The target is a type II toxin-antitoxin system mRNA interferase toxin of the RelE/StbE family, from Caerostris.

Target sequence: MAPLLEIRWERQKIAKQLRTYPPKIRRAFERSLDKIRRDPFQKPLKGHLKGLYSVRANRSYRIVYTYDKTSVVVRGIGDHKDVY

Starting minibinder sequence: NPSESFSEEARIAARGFRRLLRELAKDNPSPEIREIARAALRRAKSDDEVLRLARSGGLTETLSALEADPGLSPDQRPQVELIHYIFSALAAQ

Predicted structure:
């Protein structure tokens, strides 16, 4: 049985950004991070973002990421209007 | 229970694999890769059948061929690599 993927941050500022959100929003991001650690096979992005994936944290917020055999690498978080 | 001990992560990978195979069968630029994907889909018509094949080592050649394909799109390459890793771990148990 393969282990859960680790969360890694492309840049440390993204992890710091997560901590600046209100607690309700932080928990939504954390639940979505737990989800993609087990199921990284989410929506692939297209165009100039091809090779990246996105998942909703809630109605407004998204996580943009890549992954390999050991890790989910978070490339961005934020409002869907801004994160791409 | 005869249904086995497959983890949720393995079941997720099996579902992802069948989705990936359908994409490859439809759109991959290589006729050989399209046929490899179609043949794998004929051998494993459910997530459980995928997992049984993976545990027995029966998908090793398929996954090696897919991983070697230079025509994988940027979103497909990490999928193939992770699925190959997971299924190799199943076969080693």
């Amino acid at each position: 049985m393969a282990p859960l993927l680790e969360i890694r941050w492309e840049r440390q500022k993204i992890a710091k950004q997560l901590r600046t959100y209100p607690p309700k929003i932080r928990r939504a991001f954390e639940r979505s991070l737990d989800k993609i650690r087990r199921d990284p096979f989410q929506k692939p992005l297209k165009g100039h973002l091809k090779g990246l994936y996105s998942v909703r944290a809630n109605r407004s917020y998204r996580i943009v990421y890549t992954y390999d055999k050991t890790s989910v690498v978070v490339r961005g978080i934020g409002d869907h209007k801004d994160v791409y | 229970n005869p249904s086995e001990s497959f983890s949720e992560e393995a079941r997720i990978a099996a579902r992802g694999f069948r989705r990936l195979l359908r994409e490859l069968a439809k759109d991959n630029p290589s006729p050989e890769i399209r046929e490899i994907a179609r043949a794998a889909l004929r051998r494993a018509k459910s997530d459980d059948e995928v997992l049984r094949l993976a545990r027995s080592g029966g998908l090793t050649e398929t996954l090696s061929a897919l991983e070697a394909d230079p025509g994988l799109s940027p979103d497909q390459r990490p999928q193939v690599e992770l699925i190959h890793y997971i299924f190799s771990a199943l076969a080693a148990q």

Every structure and binding outcome here is a computed prediction, with no experimental measurement behind it.

The first design makes the substitution Glu9→Arg in the binder's first helix, and predicted binding is stronger. The glutamate only grazes the target's Leu4 and Arg38, whereas the arginine lies against Leu4 and hydrogen-bonds to the backbone of Ala2 and Pro3. Its long reach and its ability to donate hydrogen bonds probably suit these exposed backbone carbonyls. The binder's Phe6 and Tyr85 also gain contact with target Ala2, while its Ile86 loses it. This design becomes the template, the best so far and the base for further substitutions.

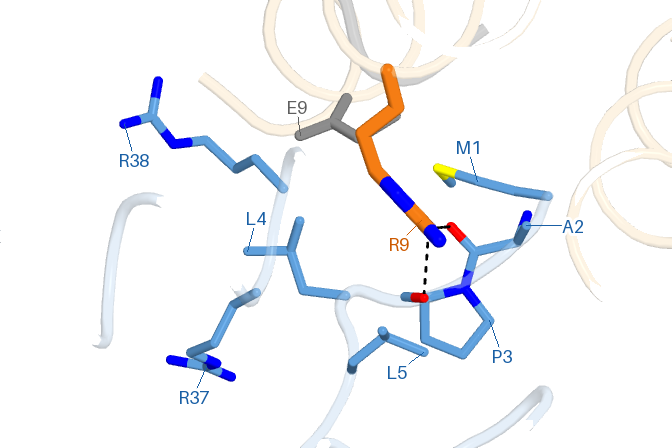
Glu9→Arg, with the old side chain in gray, the new one in orange, and target residues including Ala2, Pro3, Leu4 and Arg38 in blue. The close-ups each come from a single predicted structure, whose polar contacts are dashed; the text counts only contacts that most of the models share.

Ile83→Asp, in the binder's fifth helix, is predicted to be severely damaging. The isoleucine rests against the target's Phe41, and with aspartate there is no longer a reliable model of the complex. A likely reason is the cost of taking a charged group out of water and placing it beside a nonpolar ring. The template keeps Ile83.

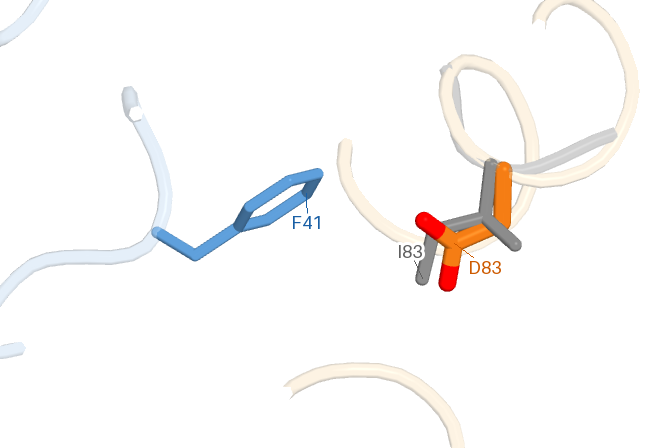
Ile83→Asp beside target Phe41, with the variant overlaid on the template's pose.

With Phe6→Gln + Ala13→Gln + Ala89→Pro, predicted binding is much weaker. In the template, Phe6 meets target Ala2, Ala13 brushes target Phe41, and Ala89 sits against target Met1 and Ala2. The variant cannot be placed on the target with confidence. The glutamines put polar groups at nonpolar contacts and proline can disrupt a helix, but the blame cannot be assigned to any one change. None is kept.

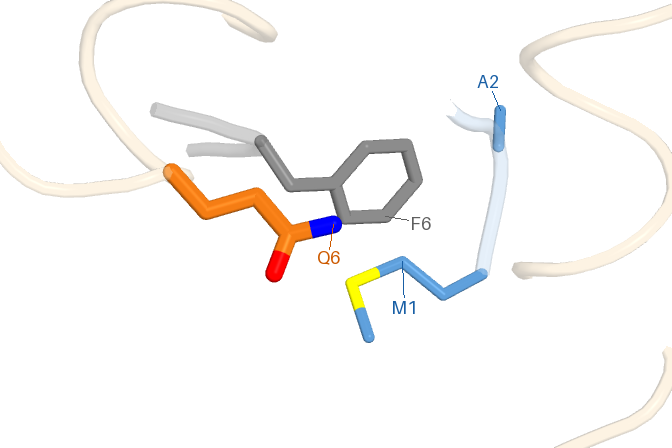
Phe6→Gln near target Met1 and Ala2, with the variant superimposed on the template's pose.

Arg9→Asp makes predicted binding far weaker. Where arginine reaches the target's Ala2 and Pro3 backbone and leans on Leu4, aspartate leaves the binding arrangement uncertain. It is short and negatively charged, and its side chain cannot donate those hydrogen bonds. Both acidic residues seen at this position fare worse than arginine, which supports keeping a long, positive donor here.

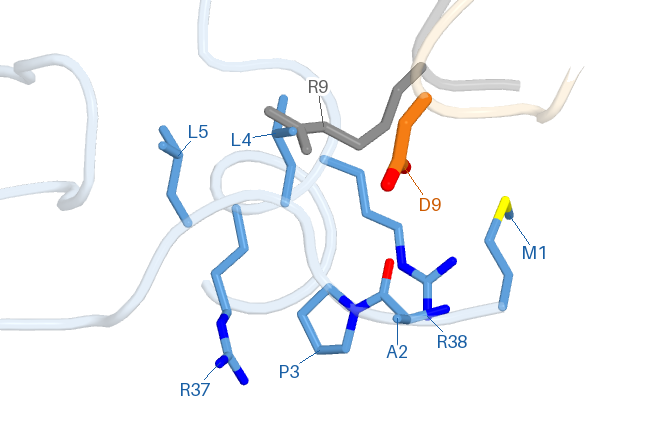
Arg9→Asp with target Met1 through Leu5, Arg37 and Arg38.

Asp75→Ser, in a binder loop, is predicted to be tolerated, with binding about unchanged. Both residues touch the target's Pro44 and Tyr53, and both form a backbone hydrogen bond to Tyr53. A main-chain bond can survive a change of side chain, which may be why the negative charge seems dispensable. The template retains Asp75.

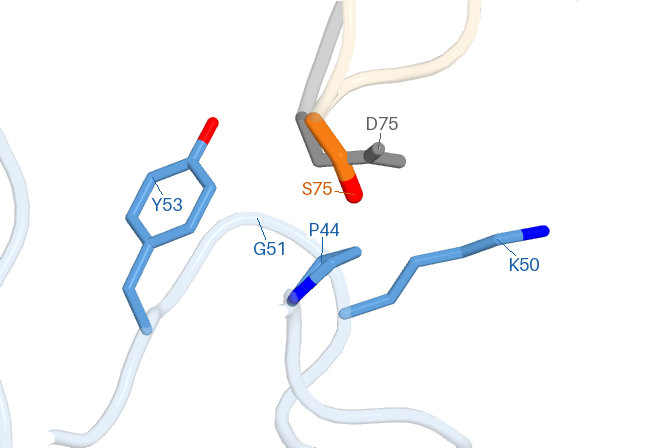
Asp75→Ser among target Pro44, Lys50, Gly51 and Tyr53.

The combination Glu61→Ala + Asp75→Ser + Gln79→Met is predicted to be advantageous. Binder position 79 contacts target Phe41 before and after, but with methionine it also makes a backbone hydrogen bond to target Tyr67. Ser75 holds on to target Tyr53 while losing Pro44, and position 61, in the fourth helix, has no lasting target contact in either form.

Methionine is a plausible source of the gain, since a flexible nonpolar chain suits an aromatic neighbor and Ser75 alone changes little. It is not tested by itself, however, so the credit belongs to the set. All three substitutions enter the template.

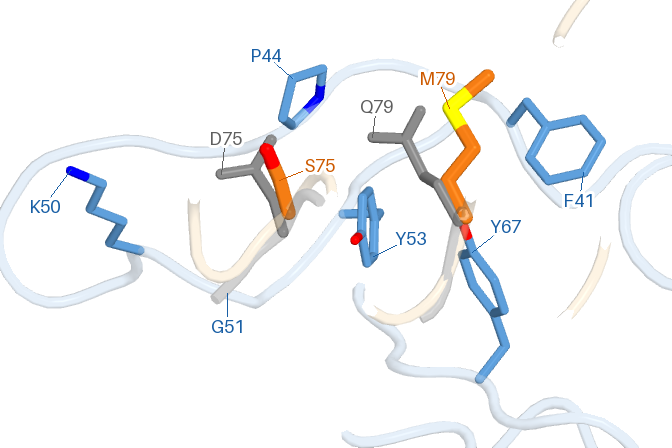
Asp75→Ser and Gln79→Met with target residues including Phe41, Pro44, Tyr53 and Tyr67.

Tyr85→Ile, in the fifth helix, gives weaker predicted binding. Tyrosine spans the target's Ala2 and Lys69, while isoleucine reaches only Lys69. The binder's Phe6 and Leu82 also lose touch with target Ala2 and Lys69, respectively. New contacts, from Ser75 to target Pro44 and from Glu81 to target Lys69, apparently do not compensate. The ring's reach seems useful, and Tyr85 stays.

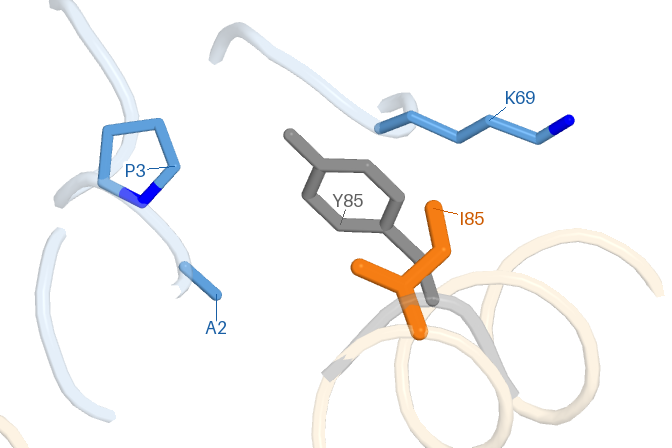
Tyr85→Ile next to target Ala2, Pro3 and Lys69.

For Phe6→Leu, predicted binding is much weaker. Phenylalanine covers the target's Met1 and Ala2, but leucine makes only glancing contact with Ala2. Farther away, the backbone hydrogen bond between binder Met79 and target Tyr67 disappears. Leucine is also hydrophobic, so the loss suggests that the size or flat shape of the ring matters at the target's N-terminus. Phe6 is retained.

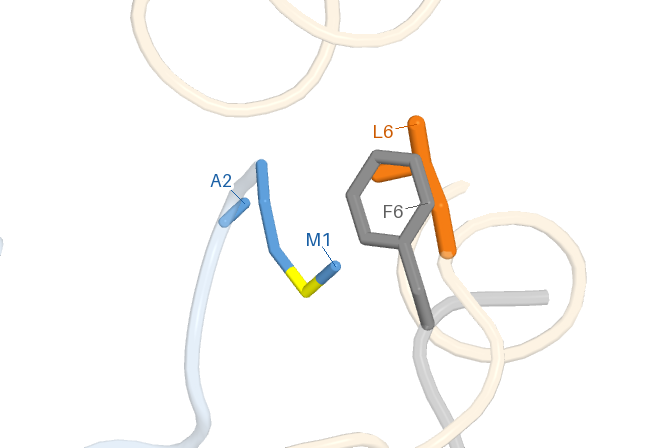
Phe6→Leu alongside target Met1 and Ala2.

Gly16→Ala, in the first helix, strengthens predicted binding. Glycine makes no consistent contact with the target, whereas alanine's methyl group reaches target Phe41, a ring that the binder's Ile12, Met79, Leu82 and Ile83 also gather around. Alanine favors a helix more than glycine does, so the benefit could come from fuller packing, a steadier helix or both. Ala16 joins the template.

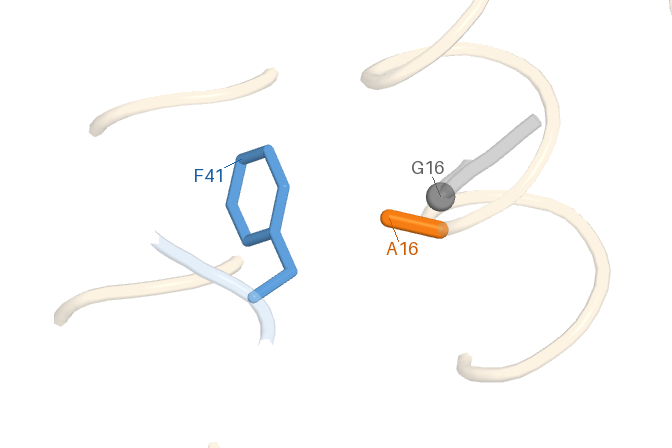
Gly16→Ala and the target's Phe41.

Arg9→Tyr + Ala16→Arg + Leu82→Phe is predicted to be highly damaging. No dependable bound structure emerges, so only the old contacts offer clues. Tyrosine replaces the arginine that bonds to the target's Ala2 and Pro3 backbone, and a long charged chain replaces the methyl beside target Phe41. Phenylalanine may crowd the space that Leu82 fills among target Leu5, Pro40, Phe41 and Tyr67. Any of these could be responsible, and the template is unchanged.

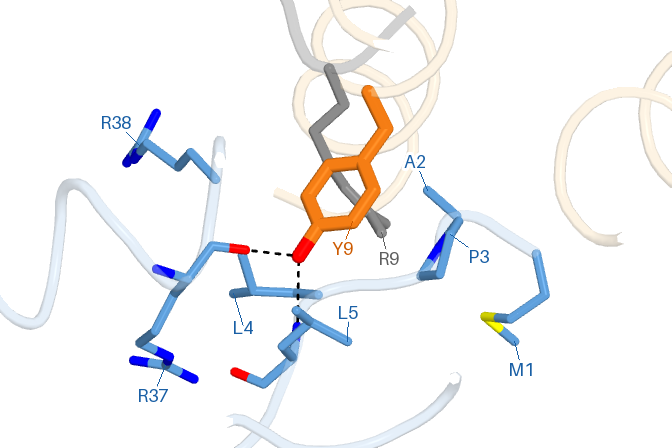
Arg9→Tyr near target Met1 through Leu5, Arg37 and Arg38.

Tyr85→Trp leaves predicted binding about the same. Tryptophan bridges the target's Ala2 and Lys69 as tyrosine does, although binder Leu82 slips away from target Pro40. Taken with the isoleucine result, this suggests that position 85 benefits from a large aromatic side chain without needing tyrosine's hydroxyl. With no clear gain, the template keeps tyrosine.

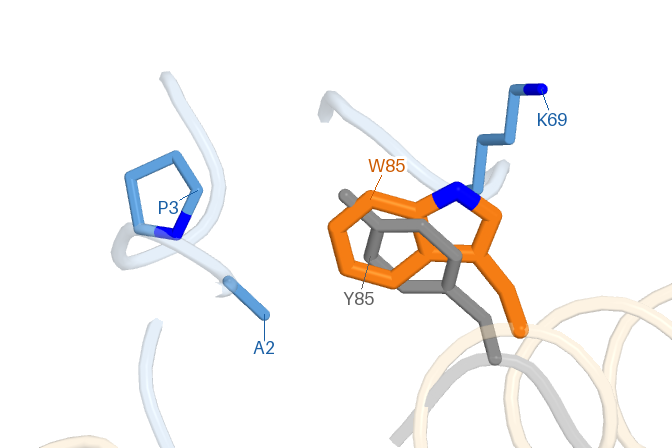
Tyr85→Trp with target Ala2, Pro3 and Lys69.

After Met79→Ile, predicted binding is far weaker. Methionine lies against target Phe41 and has a backbone hydrogen bond to target Tyr67, while isoleucine maintains no contact at all. The binder shifts on the target, with Ser75 losing its packing against target Tyr53 and Leu82 parting from target Leu5. Isoleucine branches close to the backbone and may not fit where the longer, more flexible glutamine and methionine do. Met79 stays.

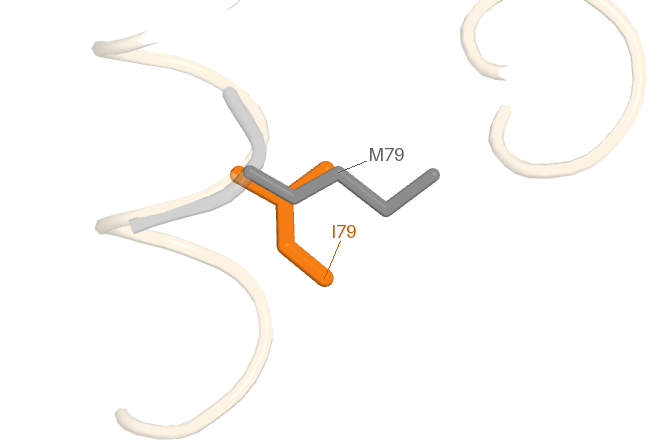
Met79→Ile, with the old binder overlaid on the new pose.

Pro78→Val is predicted to be very damaging. Both residues sit against the target's Tyr67, and the only contact lost is between binder Leu82 and target Leu5. The contacts do not explain so large an effect. Proline's rigid backbone may help position the beginning of the fifth helix, though that is a guess. The template keeps Pro78.

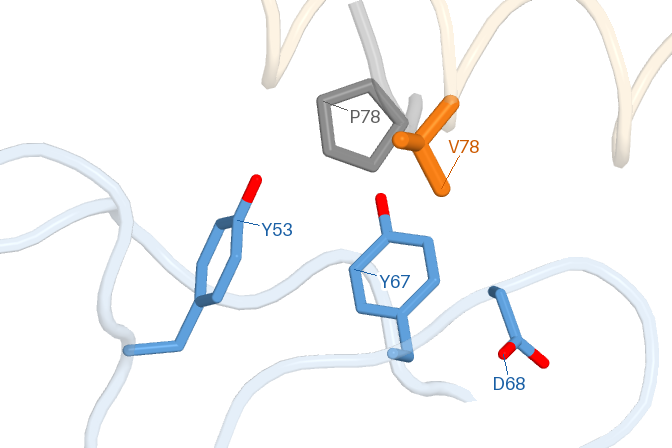
Pro78→Val near target Tyr53, Tyr67 and Asp68.

The design carrying Glu8→Trp + Ile12→Asn + Pro74→Glu has weaker predicted binding. Tryptophan gives up Glu8's salt bridge to target Arg38 and finds no stable partner. Ile12 lies across target Arg38, Asp39 and Phe41, whereas asparagine bonds to the Arg38 backbone and touches Asp39 but misses Phe41. Pro74's contact with target Lys50 fades to a light brush of Lys50, Gly51 and Tyr53.

Elsewhere, binder Ala13 gains target Phe41 and binder Leu82 loses target Leu5. The losses seem to outweigh the gains, but the three substitutions cannot be judged separately, and none is carried forward.

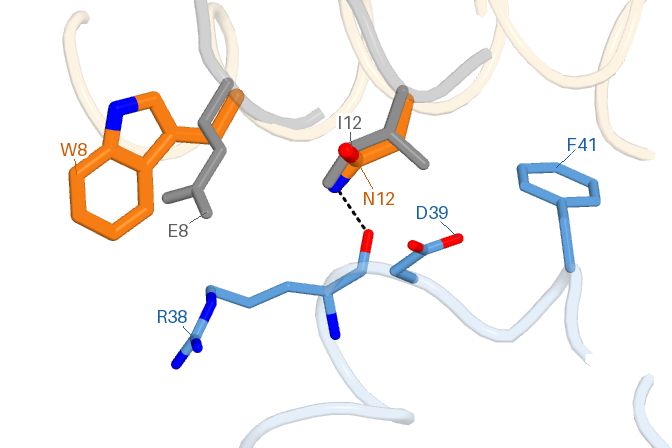
Ile12→Asn and Glu8→Trp beside target Arg38, Asp39 and Phe41.

Ala89→Met is predicted to be tolerated, with no real change in binding. In the current template alanine only skims target Ala2, and methionine does the same to target Met1. The binder's Pro2 picks up a contact with Met1, while target Ala2 loses its hydrogen bond from Arg9 and its contact with Tyr85. These changes may roughly cancel, and Ala89 remains.

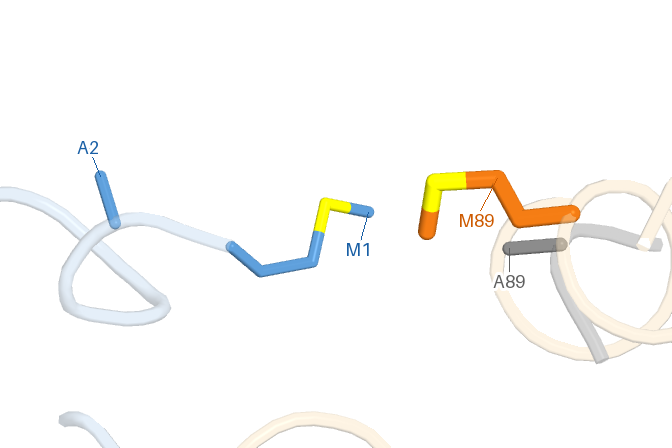
Ala89→Met close to target Met1 and Ala2.

With Leu82→Asn, predicted binding is much weaker. Leucine nestles among the target's Leu5, Pro40, Phe41 and Tyr67, and the asparagine variant has no convincing placement on the target. A polar amide would probably shed water in this largely nonpolar hollow without finding good hydrogen-bond partners in return. Leu82 is kept.

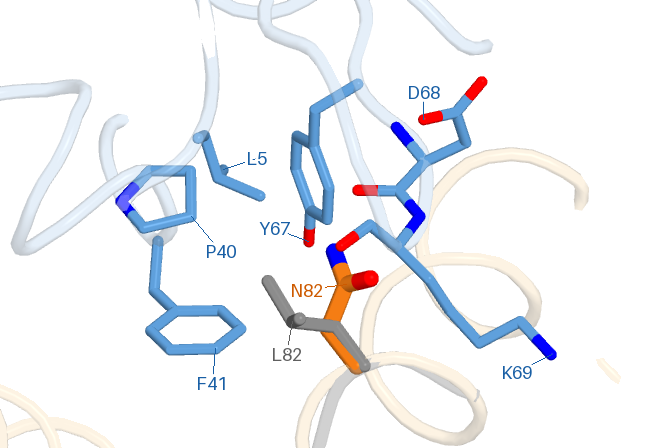
Leu82→Asn overlaid on the template's pose, with target residues including Leu5, Pro40, Phe41 and Tyr67.

The best design overall carries Glu9→Arg + Gly16→Ala + Glu61→Ala + Asp75→Ser + Gln79→Met. Its predicted binding is far stronger than the starting design's, and its interface is modelled with confidence.

Final sequence: NPSESFSERARIAARAFRRLLRELAKDNPSPEIREIARAALRRAKSDDEVLRLARSGGLTATLSALEADPGLSPSQRPMVELIHYIFSALAAQ

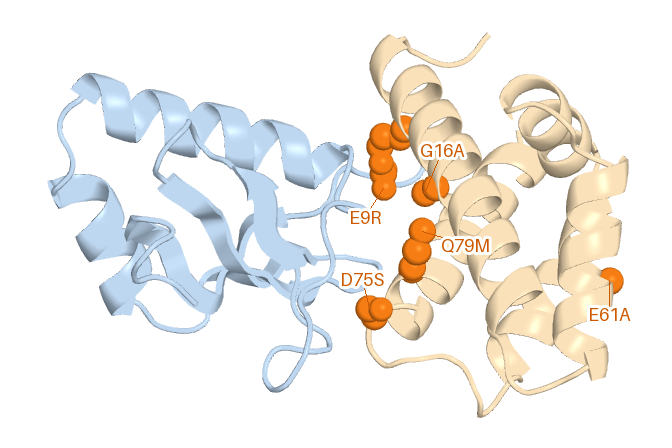
The whole final complex, with the target in pale blue, the binder in pale orange and the side chains that differ from the start as orange spheres.

The predictions favor a binder that surrounds the target's Phe41 and the neighboring Leu5, Pro40 and Tyr67 with well-fitted nonpolar side chains. On the binder, that means isoleucine at 12 and 83, a small alanine at 16, proline at 78, a flexible methionine at 79 and leucine at 82.

At the target's N-terminus, they favor a phenylalanine ring at binder position 6, arginine at 9 to bond with the backbone, and tyrosine or tryptophan at 85 to span target Ala2 and Lys69. Binder Glu8 supplies a salt bridge to target Arg38, though neither it nor Ile12 is tested alone. There is more freedom at binder position 75, which accepts aspartate or serine, and at 89, which accepts alanine or methionine.

The changes to avoid, on these predictions, are polar or charged residues at 82 and 83, acidic residues at 9, and smaller aliphatic side chains in place of the rings at 6 and 85. Being hydrophobic is not enough: valine at 78 and isoleucine at 79 are both nonpolar, yet each greatly weakens predicted binding.